Student: A loop tyrosine stands out at this site on 5-formyltetrahydrofolate cyclo-ligase from Alphaproteobacteria. Here is the target: MKYDKSFLRNKSLLLRKKKYLTVKKFNYNLIFRLIRKHFHSKKITIGGYYPSNYEVNILKFIEKASKKKFRITLPVVKSSNKMSFKSWVFKEPLYVNQFGILEPKNSIKEIIPDLIMVPLVAFDNRLNRIGYGKGYYDRSLRKISKIKKNAISLGIAYSFQKCKKIPTNSHDFKLDYIFTEKGIINSN

And here is the starting minibinder, 65 residues long: MSKRERLKKAIKKLKKEIKKEGLPGEAEQVKQQLEYLEKHSSTKALEVAFEGLKKKFEELKKAAK

Predicted starting complex, target first:
Amino acid sequence: MKYDKSFLRNKSLLLRKKKYLTVKKFNYNLIFRLIRKHFHSKKITIGGYYPSNYEVNILKFIEKASKKKFRITLPVVKSSNKMSFKSWVFKEPLYVNQFGILEPKNSIKEIIPDLIMVPLVAFDNRLNRIGYGKGYYDRSLRKISKIKKNAISLGIAYSFQKCKKIPTNSHDFKLDYIFTEKGIINSN
Amino acid sequence: MSKRERLKKAIKKLKKEIKKEGLPGEAEQVKQQLEYLEKHSSTKALEVAFEGLKKKFEELKKAAK
């Protein structure tokens, strides 16, 4: 029996909904260590996300990063195929867009993040991932990687979201790292 | 009663209505985001987001009939 991405996505979404409360503690200091490894003492721009749909709740990390003077950005969907990142000051108002997604106040300037935290539904040992099927992160990560060669993509997941093998095609963007409650995983 | 307390009561009422309607997917996301905002937002930020999420839920109800 062959599994396609749609089947794996649906199965993994149900599993995440069932088990997300079983994971209680994440060591966010590992993310700050990763930042120091790649960017040293620079106060970089971080592309986060506002958690929804049983995703890992990174709001404590965002709060800590903000206190450390890192610039926080959140994704903003502009059209059916366009996503960008815009500045957000932690605890300031967010507005619901036409897709039901919380977005920061409409800023005139798009910002290219140095570190992109990517929510995902499933991943494998080769750092392939399954997202929600809309391709926003694949397109954005590909664009960012061309503009900022030192940008780092970090998948955010629970360890139980790991699959044995995820089918891929030439358009899929492979992540640099994945962070779970068990630590940081890389392909290198 | 404080503005925060009134918002919390309004959020509780909306979450109960979301559960009663039984709409899948996007309605469940509205409920979860209300829970995160209640824990992690200023009162002003909570009010702004609540109004938007309530409106989104009403649209979802309308589309489902």

How does it meet that tyrosine?

Tutor: Every structure and binding outcome here is computed rather than measured. The tyrosine is the target's Y54, met by E28 and Q32 of binder helix 2. The rest of that helix lies along target residues including Y50, L59 and L102. The binder's following loop reaches the backbone of target K91, and helix 3 covers target P93, Y95 and V96. Each mutant is compared with the template, the best binder so far.

Student: What is the verdict on Q33K, S42N and A45Y together?

Tutor: Strongly detrimental, by prediction. In the template, Q33 touches target S52 and L102, S42 hydrogen-bonds to the backbone of target K91, and A45 sits against target E92 and P93. The mutant cannot be placed reliably. A lost bond or crowding by tyrosine could be responsible, but no mutation is isolated.

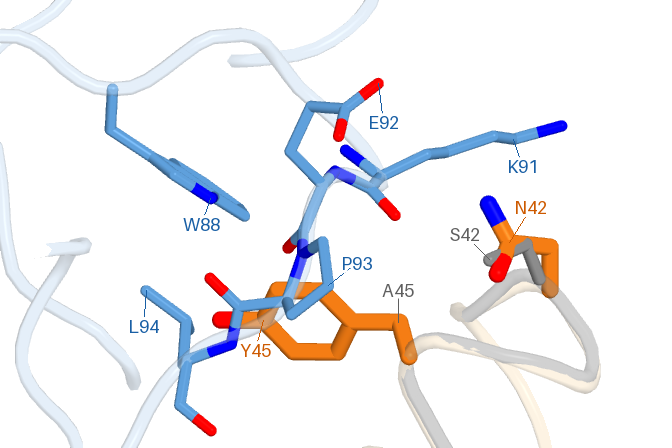
A45Y and S42N are overlaid on the template's pose, with old side chains gray, new ones orange, and target residues, including K91, E92 and P93, blue. Here and below, any dashes link polar atoms that lie close in one sampled model; the text counts only contacts that most of the models share.

Student: What is the expected binding outcome of E28D?

Tutor: Probably improved binding. On helix 2, glutamate rests on target Y54 and hydrogen-bonds to it, whereas the shorter aspartate forms a salt bridge with target K17. That charge pairing may help in this setting. D28 is carried forward.

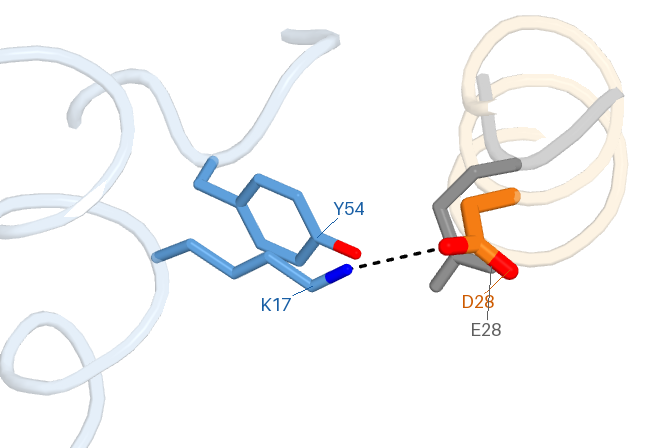
E28D is shown with target K17 and Y54.

Student: How does H40Y change affinity for the target?

Tutor: It is predicted to raise it. Histidine, at the end of helix 2, touches target L59, and tyrosine keeps that contact while also reaching target F90. The larger ring plausibly covers this hydrophobic patch better. The template now carries D28 and Y40.

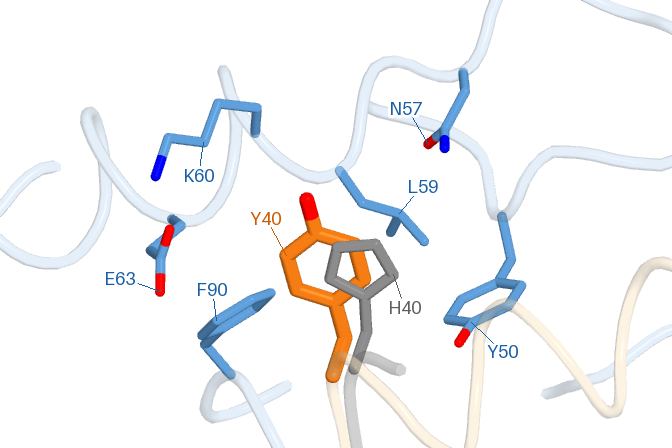
H40Y appears beside target L59, K60, E63 and F90.

Student: And the verdict on Y36H?

Tutor: Neutral in the prediction, so Y36 stays. Either ring on helix 2 lies against target Y50, P51, N57 and L59. Histidine adds a hydrogen bond to target N57, while binder Q29 loses hold of target N53. Keeping the ring's coverage may matter more than adding that bond.

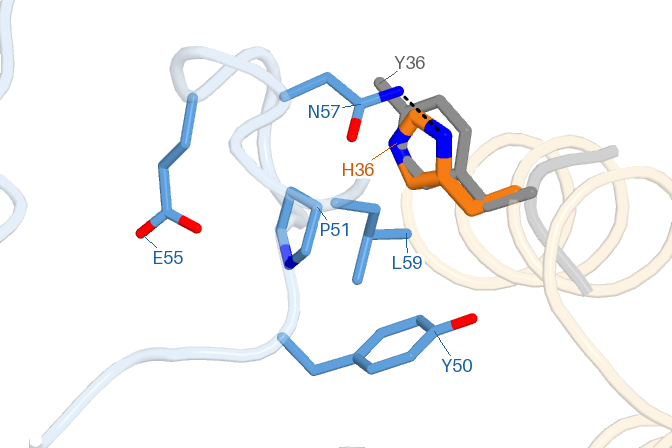
Y36H is shown among target Y50, P51, N57 and L59.

Student: What should we expect from S42E, A45F and G52V?

Tutor: Probably greatly diminished binding. The template has S42 bonded to the backbone of target K91, A45 against target E92 and P93, and G52 grazing target V96. No dependable arrangement emerges for the mutant. All three residues grow, so crowding is plausible, though the blame cannot be divided.

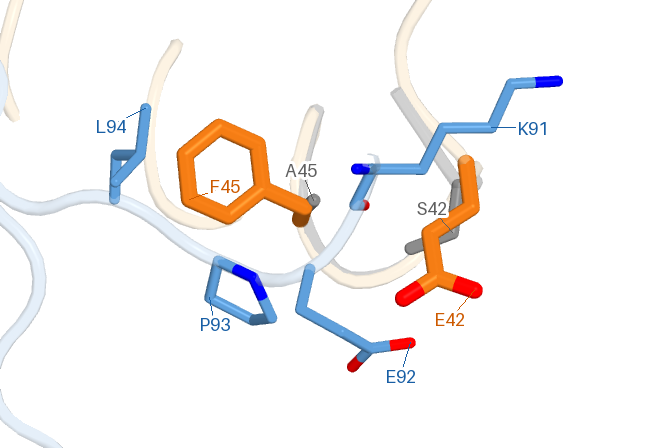
A45F and S42E are overlaid on the template's pose near target K91, E92 and P93.

Student: How does Q33R affect affinity?

Tutor: It probably leaves predicted affinity unchanged. Arginine keeps this helix 2 position's contacts with target S52 and L102, adding hydrogen bonds to target S52 and the G100 backbone. The cost of ordering a long, charged side chain may cancel their value. Q33 stays.

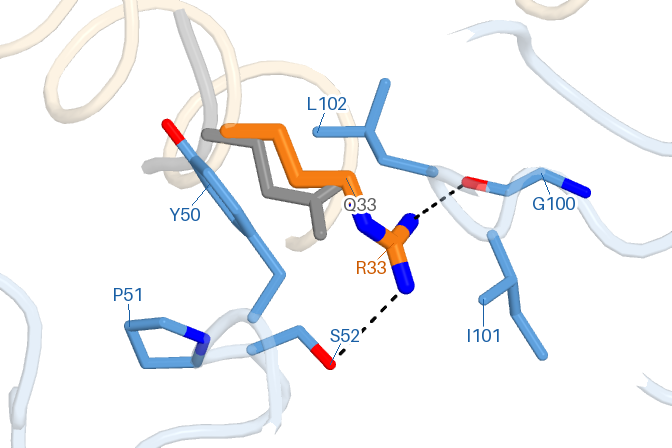
Q33R is drawn with target S52, G100 and L102.

Student: What is the verdict on Y36S?

Tutor: Predicted to be detrimental. Serine still touches target Y50 and hydrogen-bonds to target N57, but gives up the ring's packing against target P51, N57 and L59. Since histidine keeps that packing and is tolerated, this position appears to need surface coverage. The template keeps Y36.

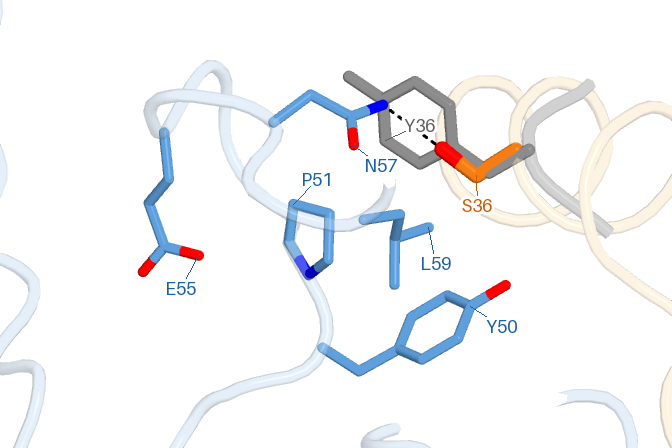
Y36S appears among target Y50, P51, N57 and L59.

Student: What binding outcome is expected for V48I?

Tutor: Probably unchanged binding. Both branched hydrophobic side chains reach from helix 3 to target P93 and Y95. The extra carbon finds no new partner, and V48 remains.

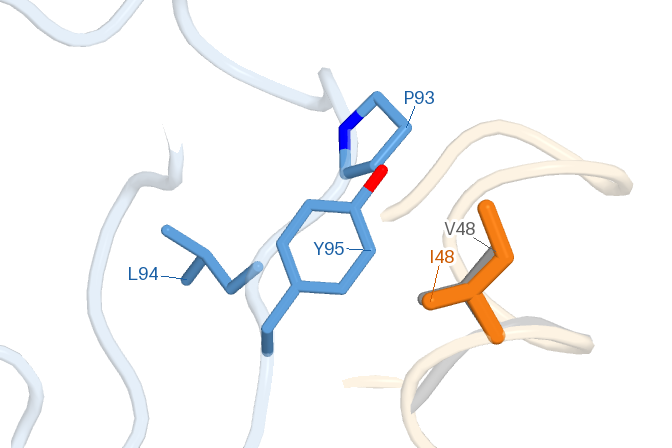
V48I is shown beside target P93, L94 and Y95.

Student: How do Q29L, L37F and S42V change affinity?

Tutor: They are predicted to lower it sharply. On helix 2, L29 loses glutamine's hydrogen bond to target N53 but gains contact with target Y54, and F37 adds target L94 to leucine's partners, Y50 and L102. In the loop, V42 touches target K91 without serine's hydrogen bonds to its backbone. Added hydrophobic contact may not repay the lost bonds, though the mutations are not separated.

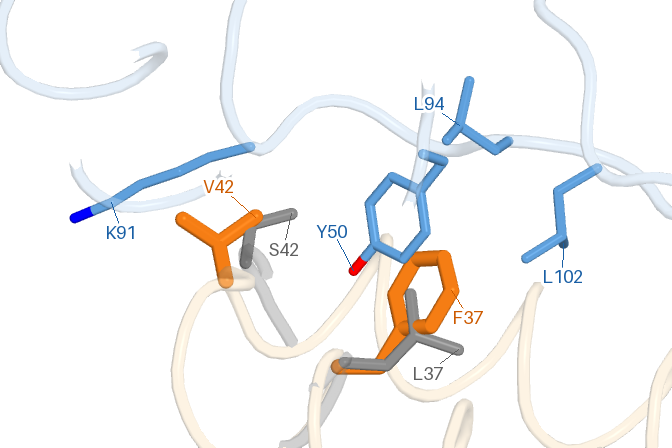
L37F and S42V are drawn with target Y50, K91, L94 and L102.

Student: Your verdict on Y40H, V48A and L53M?

Tutor: Highly detrimental, as modelled. In the template, Y40 covers target L59 and F90, V48 meets target P93 and Y95, and L53 on helix 3 meets target V96. The mutant has no trustworthy placement. Undoing H40Y probably contributes, and alanine may leave a gap, but each share is unknown.

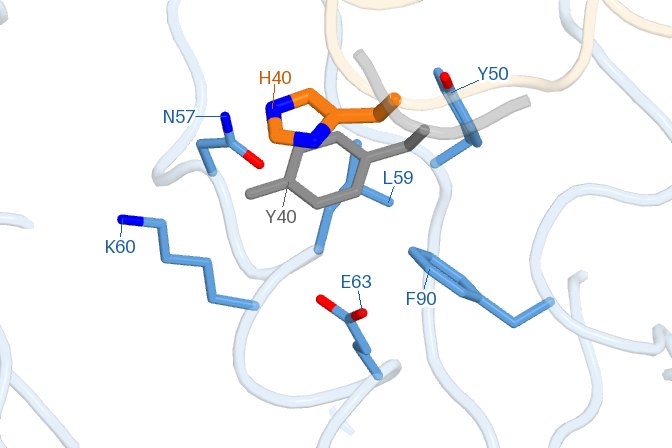
Y40H is shown near target L59, K60, E63 and F90.

Student: What is the expected outcome of D28E?

Tutor: Probably unchanged binding. In this template, aspartate pairs with target K17 and hydrogen-bonds to target Y54, while glutamate only brushes Y54. The contacts don't explain why E28D helps earlier yet its reversal is neutral here, so the salt bridge cannot be called essential. D28 stays.

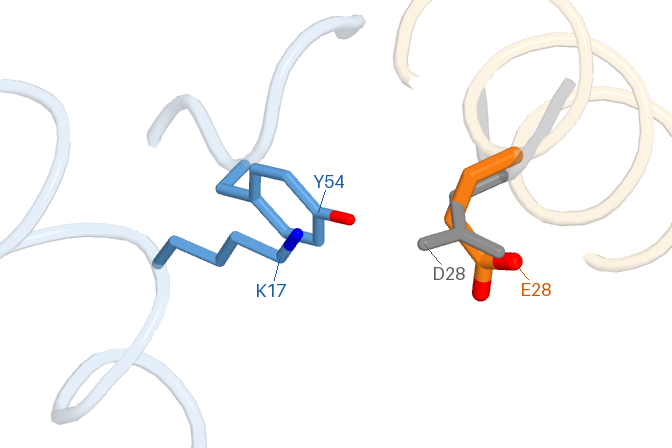
D28E appears with target K17 and Y54.

Student: What do D28Y, Y40M and S41N do to affinity?

Tutor: They are expected to lower it greatly. They remove the charge facing target K17 and the ring against target L59 and F90, and alter a loop serine that skims target Y50 and K91. Any of these could matter, and the mutant's position is too uncertain to give new contacts.

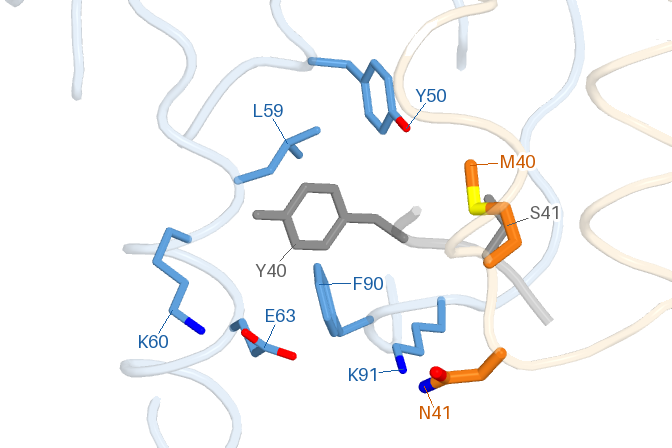
Y40M and S41N are overlaid on the template's pose near target Y50, L59, F90 and K91.

Student: What is the verdict on Q29I, A45G and K56R?

Tutor: Beneficial, by prediction. I29 rests on target N53 without glutamine's hydrogen bond. On helix 3, G45 only grazes target K91, E92 and P93, where alanine presses on the latter two, and R56 meets target G100 as lysine does. Binder S42 gains packing against target K91, so glycine perhaps lets the loop settle, but no single mutation can take the credit. All three join the template.

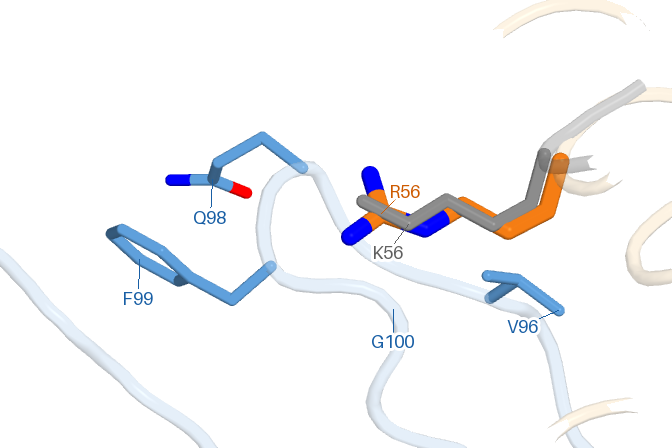
K56R is shown with target V96, Q98, F99 and G100.

Student: What outcome should we expect for R56Y?

Tutor: Binding probably stays the same. Tyrosine keeps arginine's contact with target G100, adds target V96 and F99, and hydrogen-bonds to the F99 backbone. Meanwhile binder Q33 loses target L102, which may offset the gains. R56 remains.

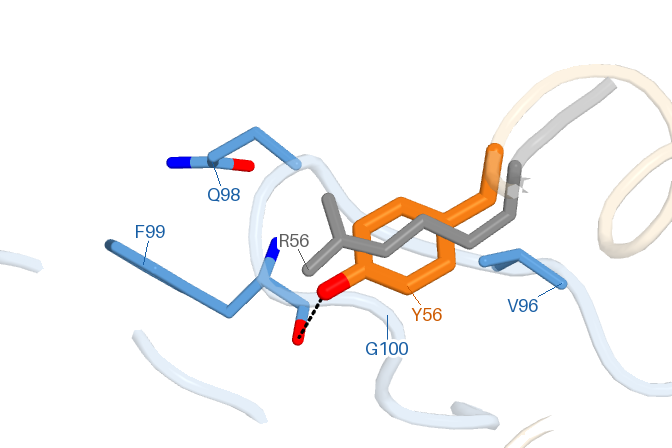
R56Y is drawn beside target V96, F99 and G100.

Student: How do S41K, K44M and R56I change affinity?

Tutor: Predicted affinity falls steeply. In the template, S41 lightly touches target Y50 and K91, K44 on helix 3 just reaches target P93, and R56 lies against target G100. The mutant has no credible bound arrangement, and these modest contacts don't explain so large a loss.

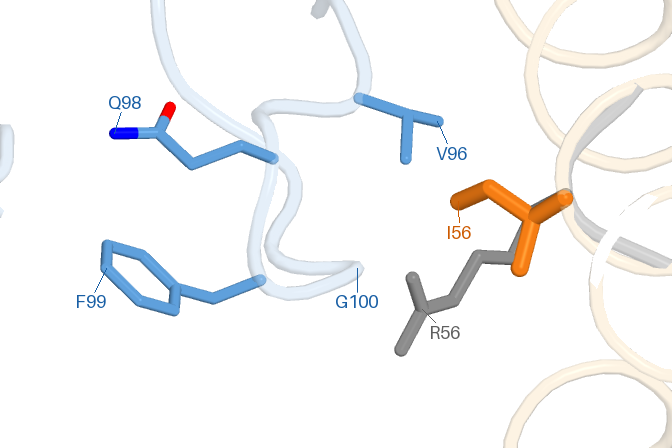
R56I is overlaid on the template's pose near target V96, F99 and G100.

Student: And the verdict on Q32F?

Tutor: Neutral, as computed. On helix 2, glutamine lies against target Y54 and hydrogen-bonds to its backbone. Phenylalanine trades that bond for broader contact, spanning target Y20, S52 and Y54, while binder L37 loses target Y50 and L102. Gains and losses seem to balance, and Q32 stays.

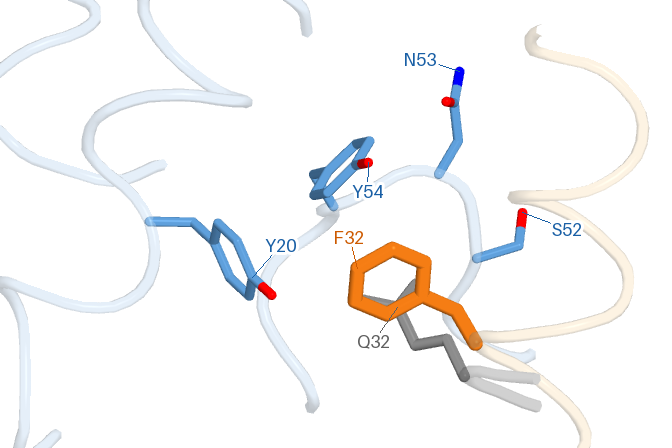
Q32F appears with target Y20, S52, N53 and Y54.

Student: Which design is best overall?

Tutor: The one carrying E28D, Q29I, H40Y, A45G and K56R. It is predicted to bind far better than the start, with a confidently modelled interface. Its sequence is: MSKRERLKKAIKKLKKEIKKEGLPGEADIVKQQLEYLEKYSSTKGLEVAFEGLKKRFEELKKAAK

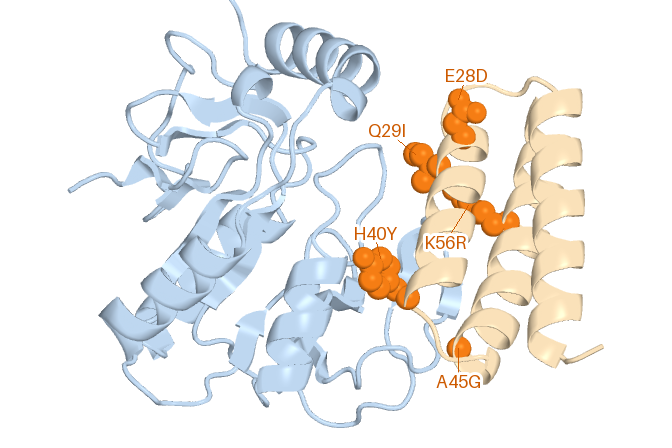
The whole final complex shows the target in pale blue and the binder in pale orange, with side chains that differ from the start as orange spheres.

Student: So what does this target want from a binder?

Tutor: The predictions favor rings on helix 2: tyrosine or histidine at 36, over target Y50, P51, N57 and L59, and tyrosine at 40, reaching target F90. They favor an acid at 28, near target K17 and Y54, although aspartate's advantage depends on the template. Binder Q32 holds target Y54, and phenylalanine serves about as well.

Hydrophobic side chains carry much of the rest, with binder L37 on target Y50 and L102, valine or isoleucine at 48 on target P93 and Y95, and binder L53 on target V96. The predictions also favor a small residue at binder position 45 and serines at 41 and 42, the latter bonded to the backbone of target K91. That evidence comes only from combined mutations, as does the case for I29 and R56.

They argue against shrinking binder position 36 to serine and, more tentatively, against losing the tyrosine at 40 or adding bulk in and just after the loop. Extra contacts at 32, 33 or 56 bring no predicted gain by themselves.